Side-chain changes in a minibinder against a cyanobacterial XRE family regulator

The target is an XRE family transcriptional regulator from Cyanophyceae, or possibly one domain of it, and the binder is a helical protein of 63 residues.

Target sequence: MQSYYPWNTEAFVSWLRQELTHHDKQSLAAILRVPRHVLRAWLTEPIPSLTLAHLRAIASYKAWNLNQVTEWLGLQPAHVQELMDQAVAETRISLR

Starting binder: SISIEELREVLEEVLKEDYPGYYENFKKVKDEKEIRIWAKFFLQSKSFKKKFLKALEKYKKSQ

The site centres on the target's N-terminal loop, Tyr4 to Trp7, together with Thr9 in a helix and Ile47 in another loop. At the outset, binder Tyr22 and Asn25 meet it from helix 2, and Trp38, Phe41 and Gln44 from helix 3. All structures and changes in binding described here come from computation rather than experiment. Each round makes one or two swaps in the current lead, the best binder so far, and is judged against it.

1. Phe41→Asn, in helix 3, is predicted to be harmful. The phenylalanine rests against target Pro6, Trp7, Thr9 and Ile47, whereas the variant has no reliable placement on the target. A small polar amide probably cannot cover this largely nonpolar patch, and the starting design remains the current lead.

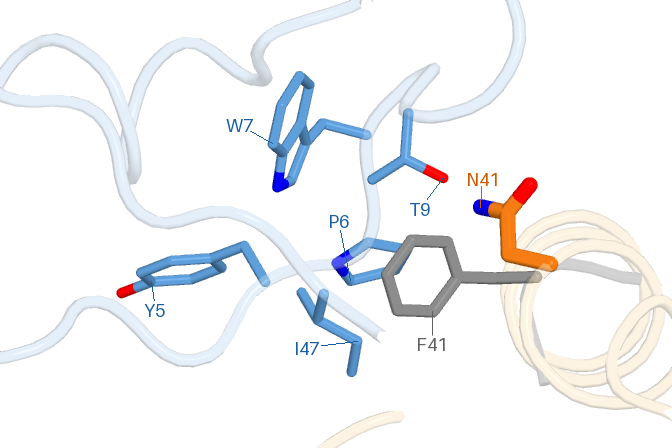
Phe41→Asn overlaid on the earlier pose near target Pro6, Trp7, Thr9 and Ile47, with the old side chain gray, the new one orange and target residues blue. The close-ups each come from a single predicted structure, whose polar contacts are dashed; the text goes by what most predictions agree on, which may be fewer bonds.

2. With Tyr19→Phe and Tyr22→Phe together, predicted affinity is lower, and the lead is unchanged. Tyr19, in a loop, grazes target Ile47, while Tyr22 lies against target Tyr4, Tyr5 and Ile47. Both rings survive, yet the binding mode becomes uncertain, suggesting that at least one hydroxyl matters in a way these contacts do not reveal.

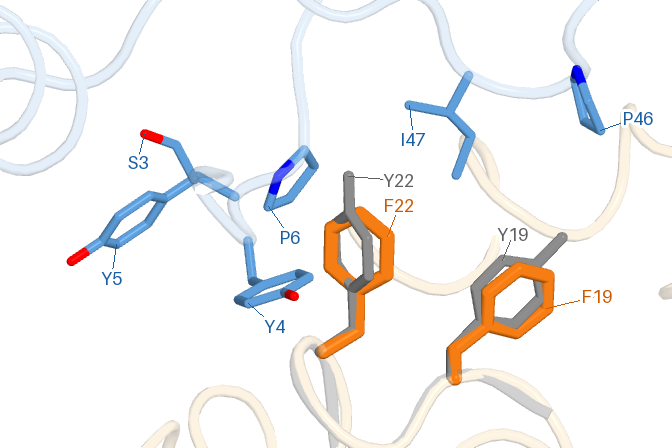
Tyr19→Phe and Tyr22→Phe overlaid on the earlier pose near target Tyr4, Tyr5 and Ile47.

3. Phe42→Glu with Gln44→Ile, both in helix 3, is computed to be strongly unfavorable and is discarded. Phe42 lightly touches target Ile47, and Gln44 hydrogen-bonds to target Thr9. No dependable complex emerges, perhaps because a charge now sits near a hydrophobic residue, or because isoleucine's side chain cannot make the bond.

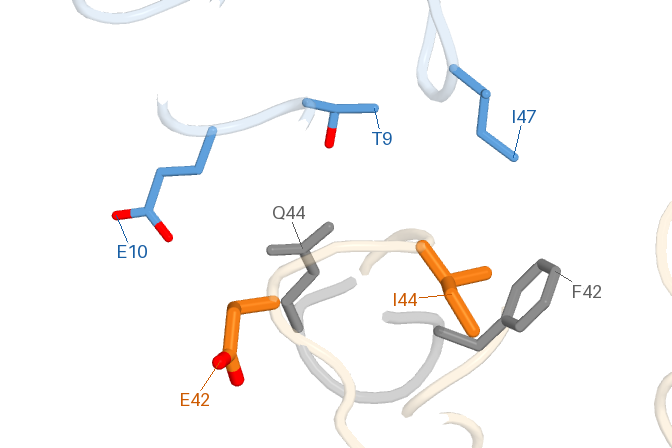
Phe42→Glu and Gln44→Ile overlaid on the earlier pose near target Thr9, Glu10 and Ile47.

4. After Gly21→Asn, in helix 2, the modelled interaction gets stronger. Glycine hardly reaches target Tyr4, but asparagine both packs against it and forms a hydrogen bond. The binder also shifts, bringing its Asn25 and Trp38 against target Tyr5, so the benefit may extend beyond the new side chain. This variant becomes the current lead.

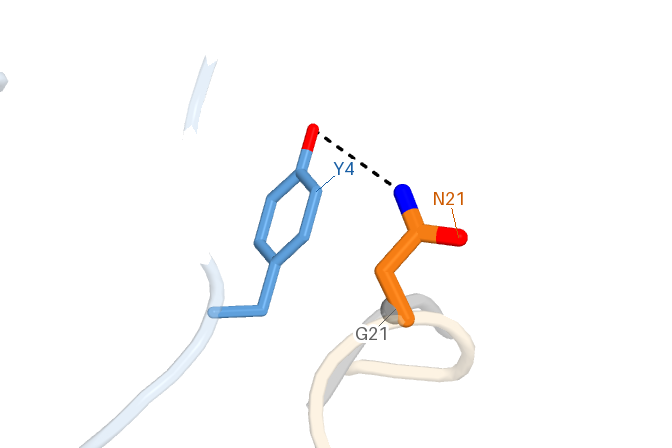
Gly21→Asn beside target Tyr4.

5. A variant carrying Asn21→Met and Trp38→Ile is much less likely to bind, by the model, and is dropped. Methionine lacks the amide that bonds to target Tyr4, and isoleucine offers far less surface than the indole lying on target Tyr5 and Pro6. Either loss could explain why the binder finds no settled position.

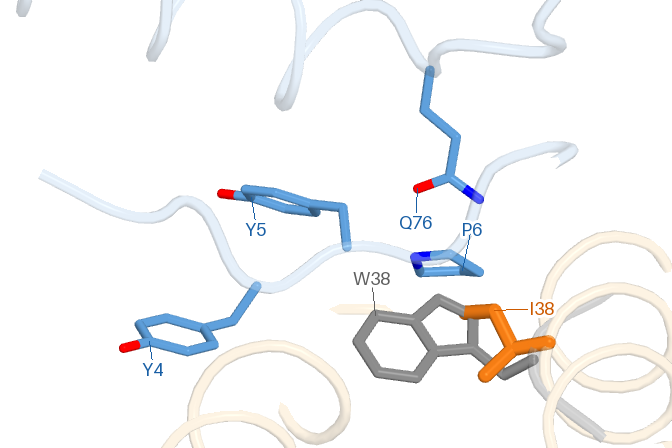
Trp38→Ile overlaid on the earlier pose near target Tyr4, Tyr5 and Pro6.

6. Asn21→Asp with Trp38→Tyr is predicted to be very harmful, so the lead stands. These swaps look conservative, but one places a negative charge beside target Tyr4 and the other shrinks the ring over target Tyr5 and Pro6. The docking becomes doubtful, and their effects cannot be separated.

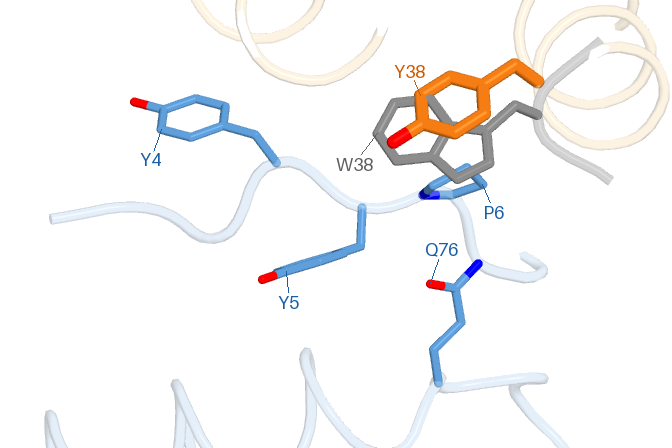
Trp38→Tyr near target Tyr4, Tyr5 and Pro6.

7. When Asn21→Asp is paired with Phe41→Leu, predicted affinity is far lower, and neither swap is kept. Leucine is hydrophobic but lacks the flat face that phenylalanine presents to target Pro6 and Trp7. No convincing arrangement is found, though the aspartate beside target Tyr4 could equally be responsible.

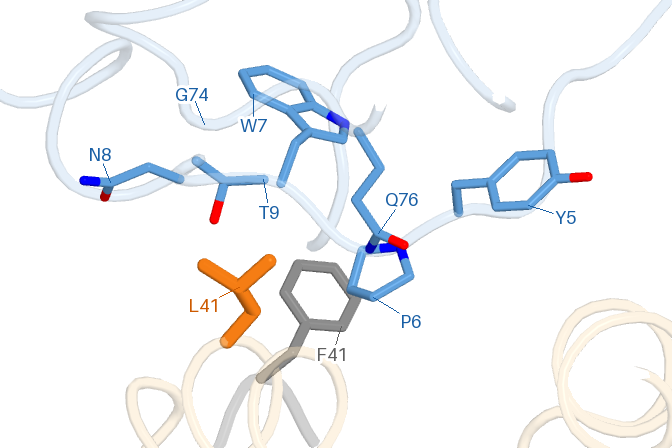
Phe41→Leu near target Pro6, Trp7 and Thr9.

8. Asn25→Lys with Ile37→Tyr is computed to be favorable. In helix 2, lysine gives up asparagine's hydrogen bond to the backbone of target Tyr4, but packs along Tyr4 and Tyr5 and forms a salt bridge with target Glu82. In helix 3, isoleucine touches only target Pro6, whereas tyrosine also reaches Trp7 and Gln76 and bonds to the backbone of Gly74. Both longer side chains plausibly contribute, and both enter the current lead.

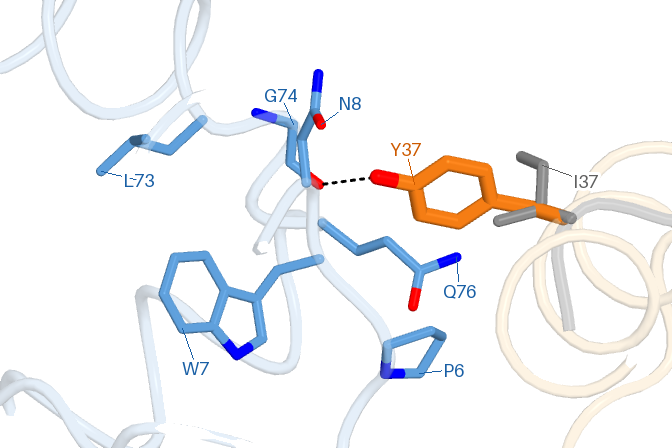
Ile37→Tyr near target Pro6, Trp7, Gly74 and Gln76.

9. The modelled interaction gets much weaker with Asn21→Asp and Glu57→Lys, which are set aside. Aspartate preserves the packing and hydrogen bond with target Tyr4, and binder position 57, in helix 4, makes no lasting contact with the target in either form. The contacts therefore leave this result unexplained, although both swaps alter charge.

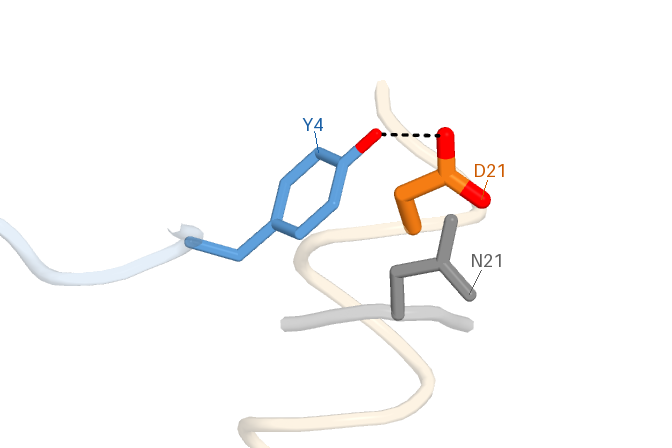
Asn21→Asp beside target Tyr4.

10. Trp38→Ala is predicted to be severely harmful and is not adopted. A methyl group replaces the broad indole against target Tyr5 and Pro6, and the binder no longer docks reliably. Because the swap stands alone, it shows that this tryptophan matters in the model, probably by covering those two rings.

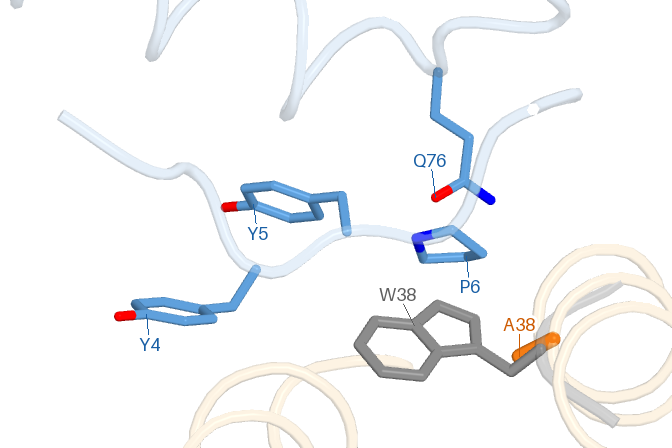
Trp38→Ala overlaid on the earlier pose near target Tyr4, Tyr5 and Pro6.

11. Glu34→Lys with Tyr37→Ile leaves the binder far less likely to bind, by the model. Glu34, in helix 3, only brushes target Gln76, while Tyr37 contacts target Pro6, Trp7, Gly74 and Gln76. The uncertain placement could reflect the shorter side chain at 37 or the charge reversal at 34. The lead retains both residues.

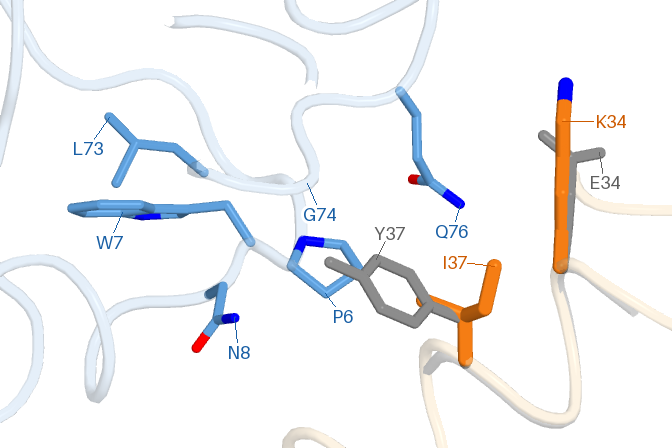
Glu34→Lys and Tyr37→Ile overlaid on the earlier pose near target Pro6, Trp7, Gly74 and Gln76.

12. For Lys25→Glu with Glu34→Leu, predicted affinity is much lower, and the pair is discarded. Glutamate would face target Glu82 with a like charge where lysine makes a salt bridge. Repulsion is a plausible reason that no clear complex forms, but the loss of binder Glu34 near target Gln76 may also count.

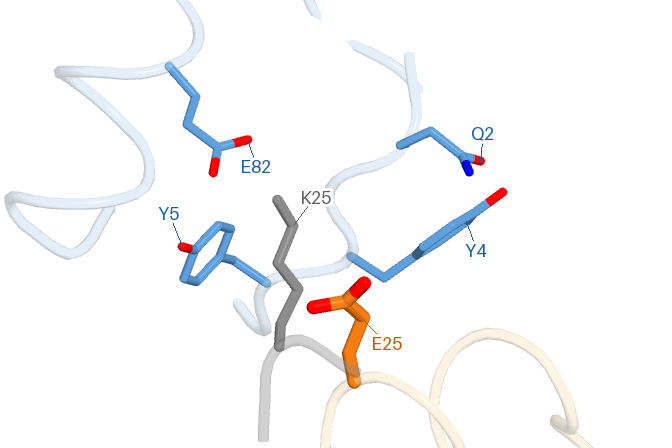
Lys25→Glu near target Tyr4, Tyr5 and Glu82.

13. Tyr22→Asp with Glu34→Arg is computed to be highly unfavorable, leaving the lead as it is. A short carboxylate seems a poor substitute for a ring lying against target Tyr4, Tyr5 and Ile47, and the binding mode is unresolved. Binder Glu34 changes in this and the previous two rounds, never alone, so its own importance remains open.

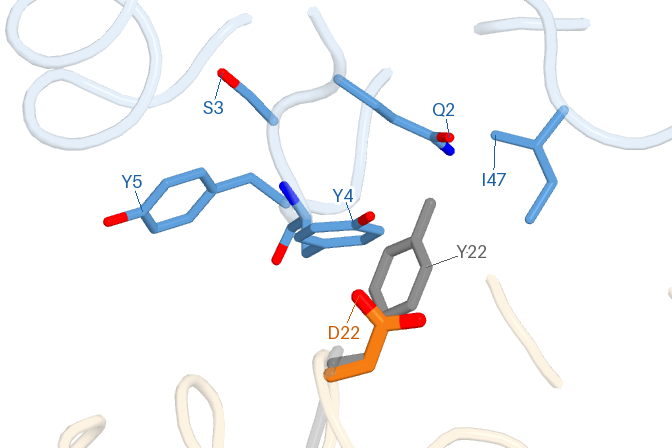
Tyr22→Asp overlaid on the earlier pose near target Tyr4, Tyr5 and Ile47.

14. With Tyr22→Trp, the modelled interaction gets weaker. The indole still meets target Tyr4, Tyr5 and Ile47, while binder Phe42 gains packing on Ile47 and binder Gln44 bonds to the backbone of target Trp7 and Thr9. However, binder Lys25 loses target Tyr5 and Glu82, and binder Tyr37 loses Trp7. The larger ring appears to disturb the surrounding fit, and tyrosine stays.

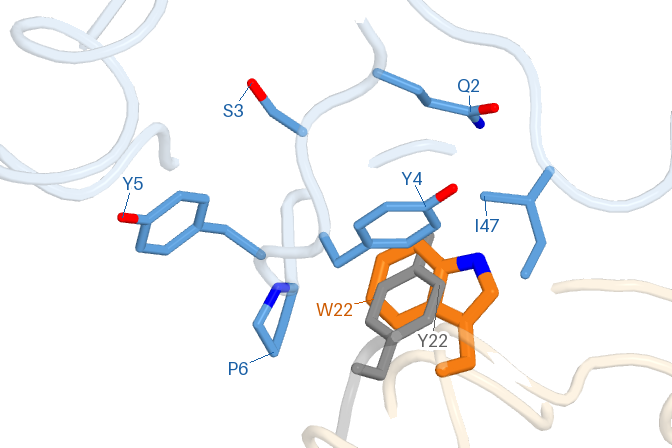
Tyr22→Trp among target Tyr4, Tyr5 and Ile47.

15. Lys25→Tyr with Phe41→His is predicted to be very harmful and goes no further. Tyrosine cannot form the salt bridge to target Glu82, and histidine brings a smaller, more polar ring to target Pro6, Trp7, Thr9 and Ile47. Either might account for the lack of a trustworthy complex.

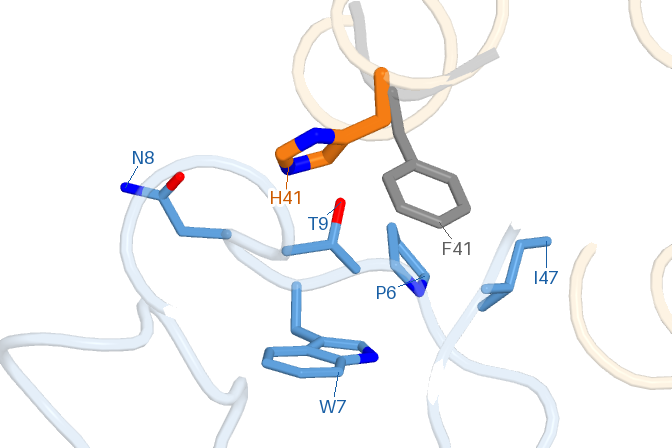
Phe41→His overlaid on the earlier pose near target Pro6, Trp7, Thr9 and Ile47.

16. With Asp18→Asn and Ser45→Ile, predicted affinity is higher, and the variant becomes the current lead. Position 18, in helix 1, has no persistent target contact before or after. Neither does Ser45, in a loop, but isoleucine there packs against target Pro46 and Ile47. Binder Tyr19 and Phe42 also settle onto Ile47 and Gln44 bonds to target Thr9, while binder Tyr37 loses target Trp7, Gly74 and Gln76. Added hydrophobic contact is a likely explanation, though neither swap is tested alone.

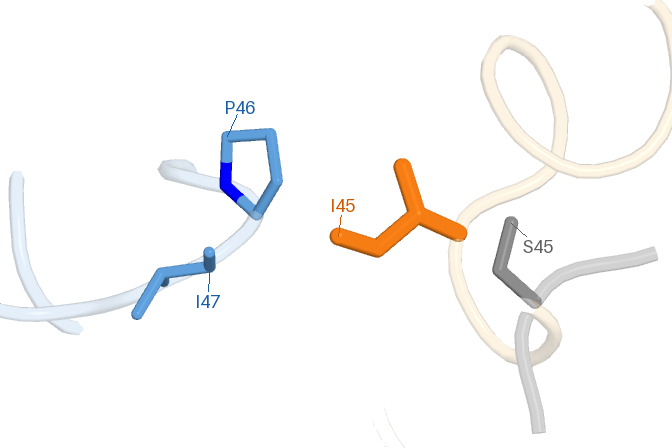
Ser45→Ile beside target Pro46 and Ile47.

17. Tyr19→Phe by itself is computed to be unfavorable, so tyrosine is retained. Both rings pack against target Ile47, and the contacts do not account for the difference. In keeping with round 2, the hydroxyl seems useful, perhaps within the binder itself.

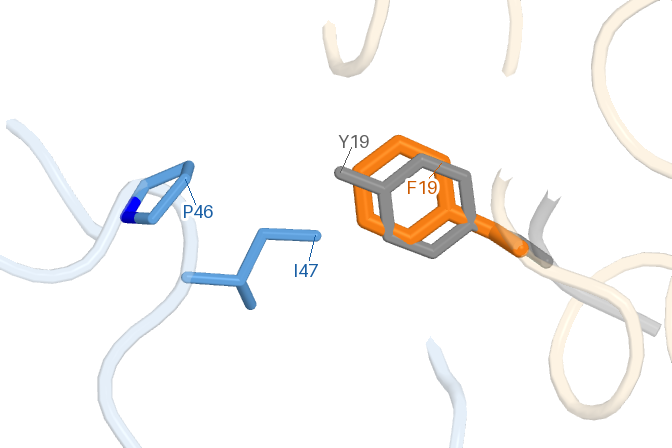
Tyr19→Phe beside target Pro46 and Ile47.

18. Phe41→Arg with Gln44→Leu makes the design much less likely to bind, by the model, and is not carried forward. The binder docks differently: arginine keeps target Thr9 and Ile47, forms a salt bridge with Glu10 and bonds to the backbone of Pro46, but leaves Pro6 and Trp7. Leucine loses the bond to Thr9 and only grazes Glu10. The new polar contacts apparently do not repay these losses.

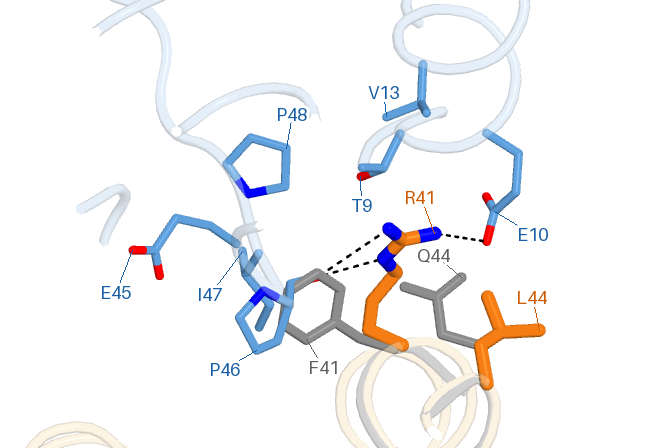
Phe41→Arg and Gln44→Leu near target Thr9, Glu10, Pro46 and Ile47, with the old binder overlaid on the new pose.

19. Lys25→Met is predicted to be harmful, and lysine stays. Methionine preserves the packing against target Tyr4 and Tyr5 but cannot pair with target Glu82. This single swap suggests that lysine's charge contributes beyond the contact made by its carbon chain.

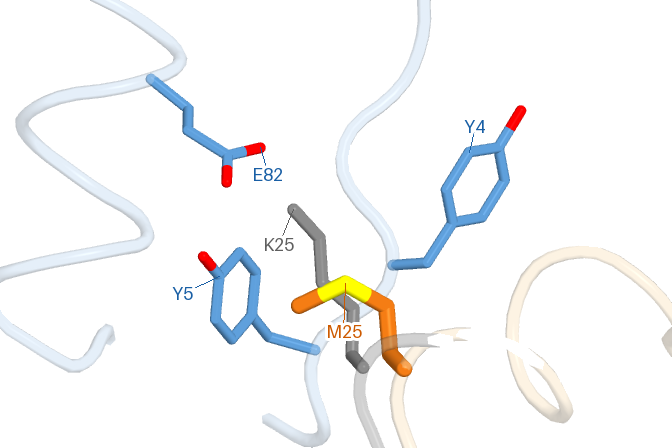
Lys25→Met near target Tyr4, Tyr5 and Glu82.

The best design overall is that of round 16, carrying Asp18→Asn, Gly21→Asn, Asn25→Lys, Ile37→Tyr and Ser45→Ile. Its predicted affinity is far higher than that of the starting binder, and its interface is modelled with confidence.

Final binder: SISIEELREVLEEVLKENYPNYYEKFKKVKDEKEIRYWAKFFLQIKSFKKKFLKALEKYKKSQ

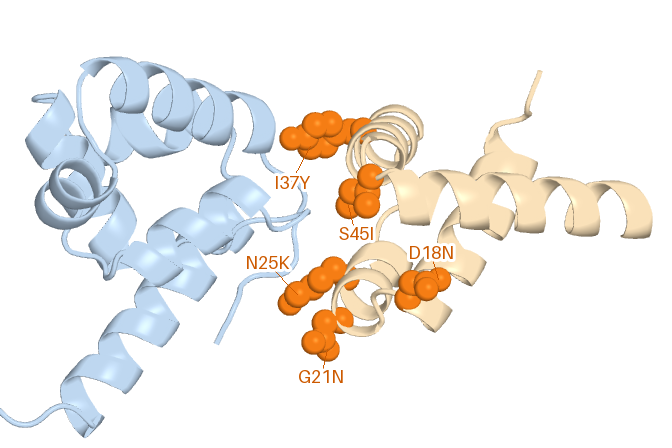
The whole final complex, with the target pale blue, the binder pale orange and side chains that differ from the start as orange spheres.

The predictions favor an aromatic core on the target's N-terminal loop: binder Tyr22 against Tyr4, Tyr5 and Ile47, Trp38 against Tyr5 and Pro6, and Phe41 across Pro6, Trp7, Thr9 and Ile47. Around it, they favor a neutral amide at binder position 21 for target Tyr4 and a long, positive side chain at 25 for target Glu82. Binder Tyr19, Phe42 and Ile45 give hydrophobic cover to target Ile47, while Tyr37 rests on target Pro6 and Gln44 bonds to target Thr9, although the separate worth of positions 37, 42, 44 and 45 is untested.

The computed results argue against shrinking Trp38, making position 41 small and polar, enlarging Tyr22, or removing the hydroxyl of Tyr19 or the charge of Lys25. On the weaker evidence of paired swaps, they also discourage acidic residues at binder positions 21, 22, 25 and 42, and any replacement of Glu34.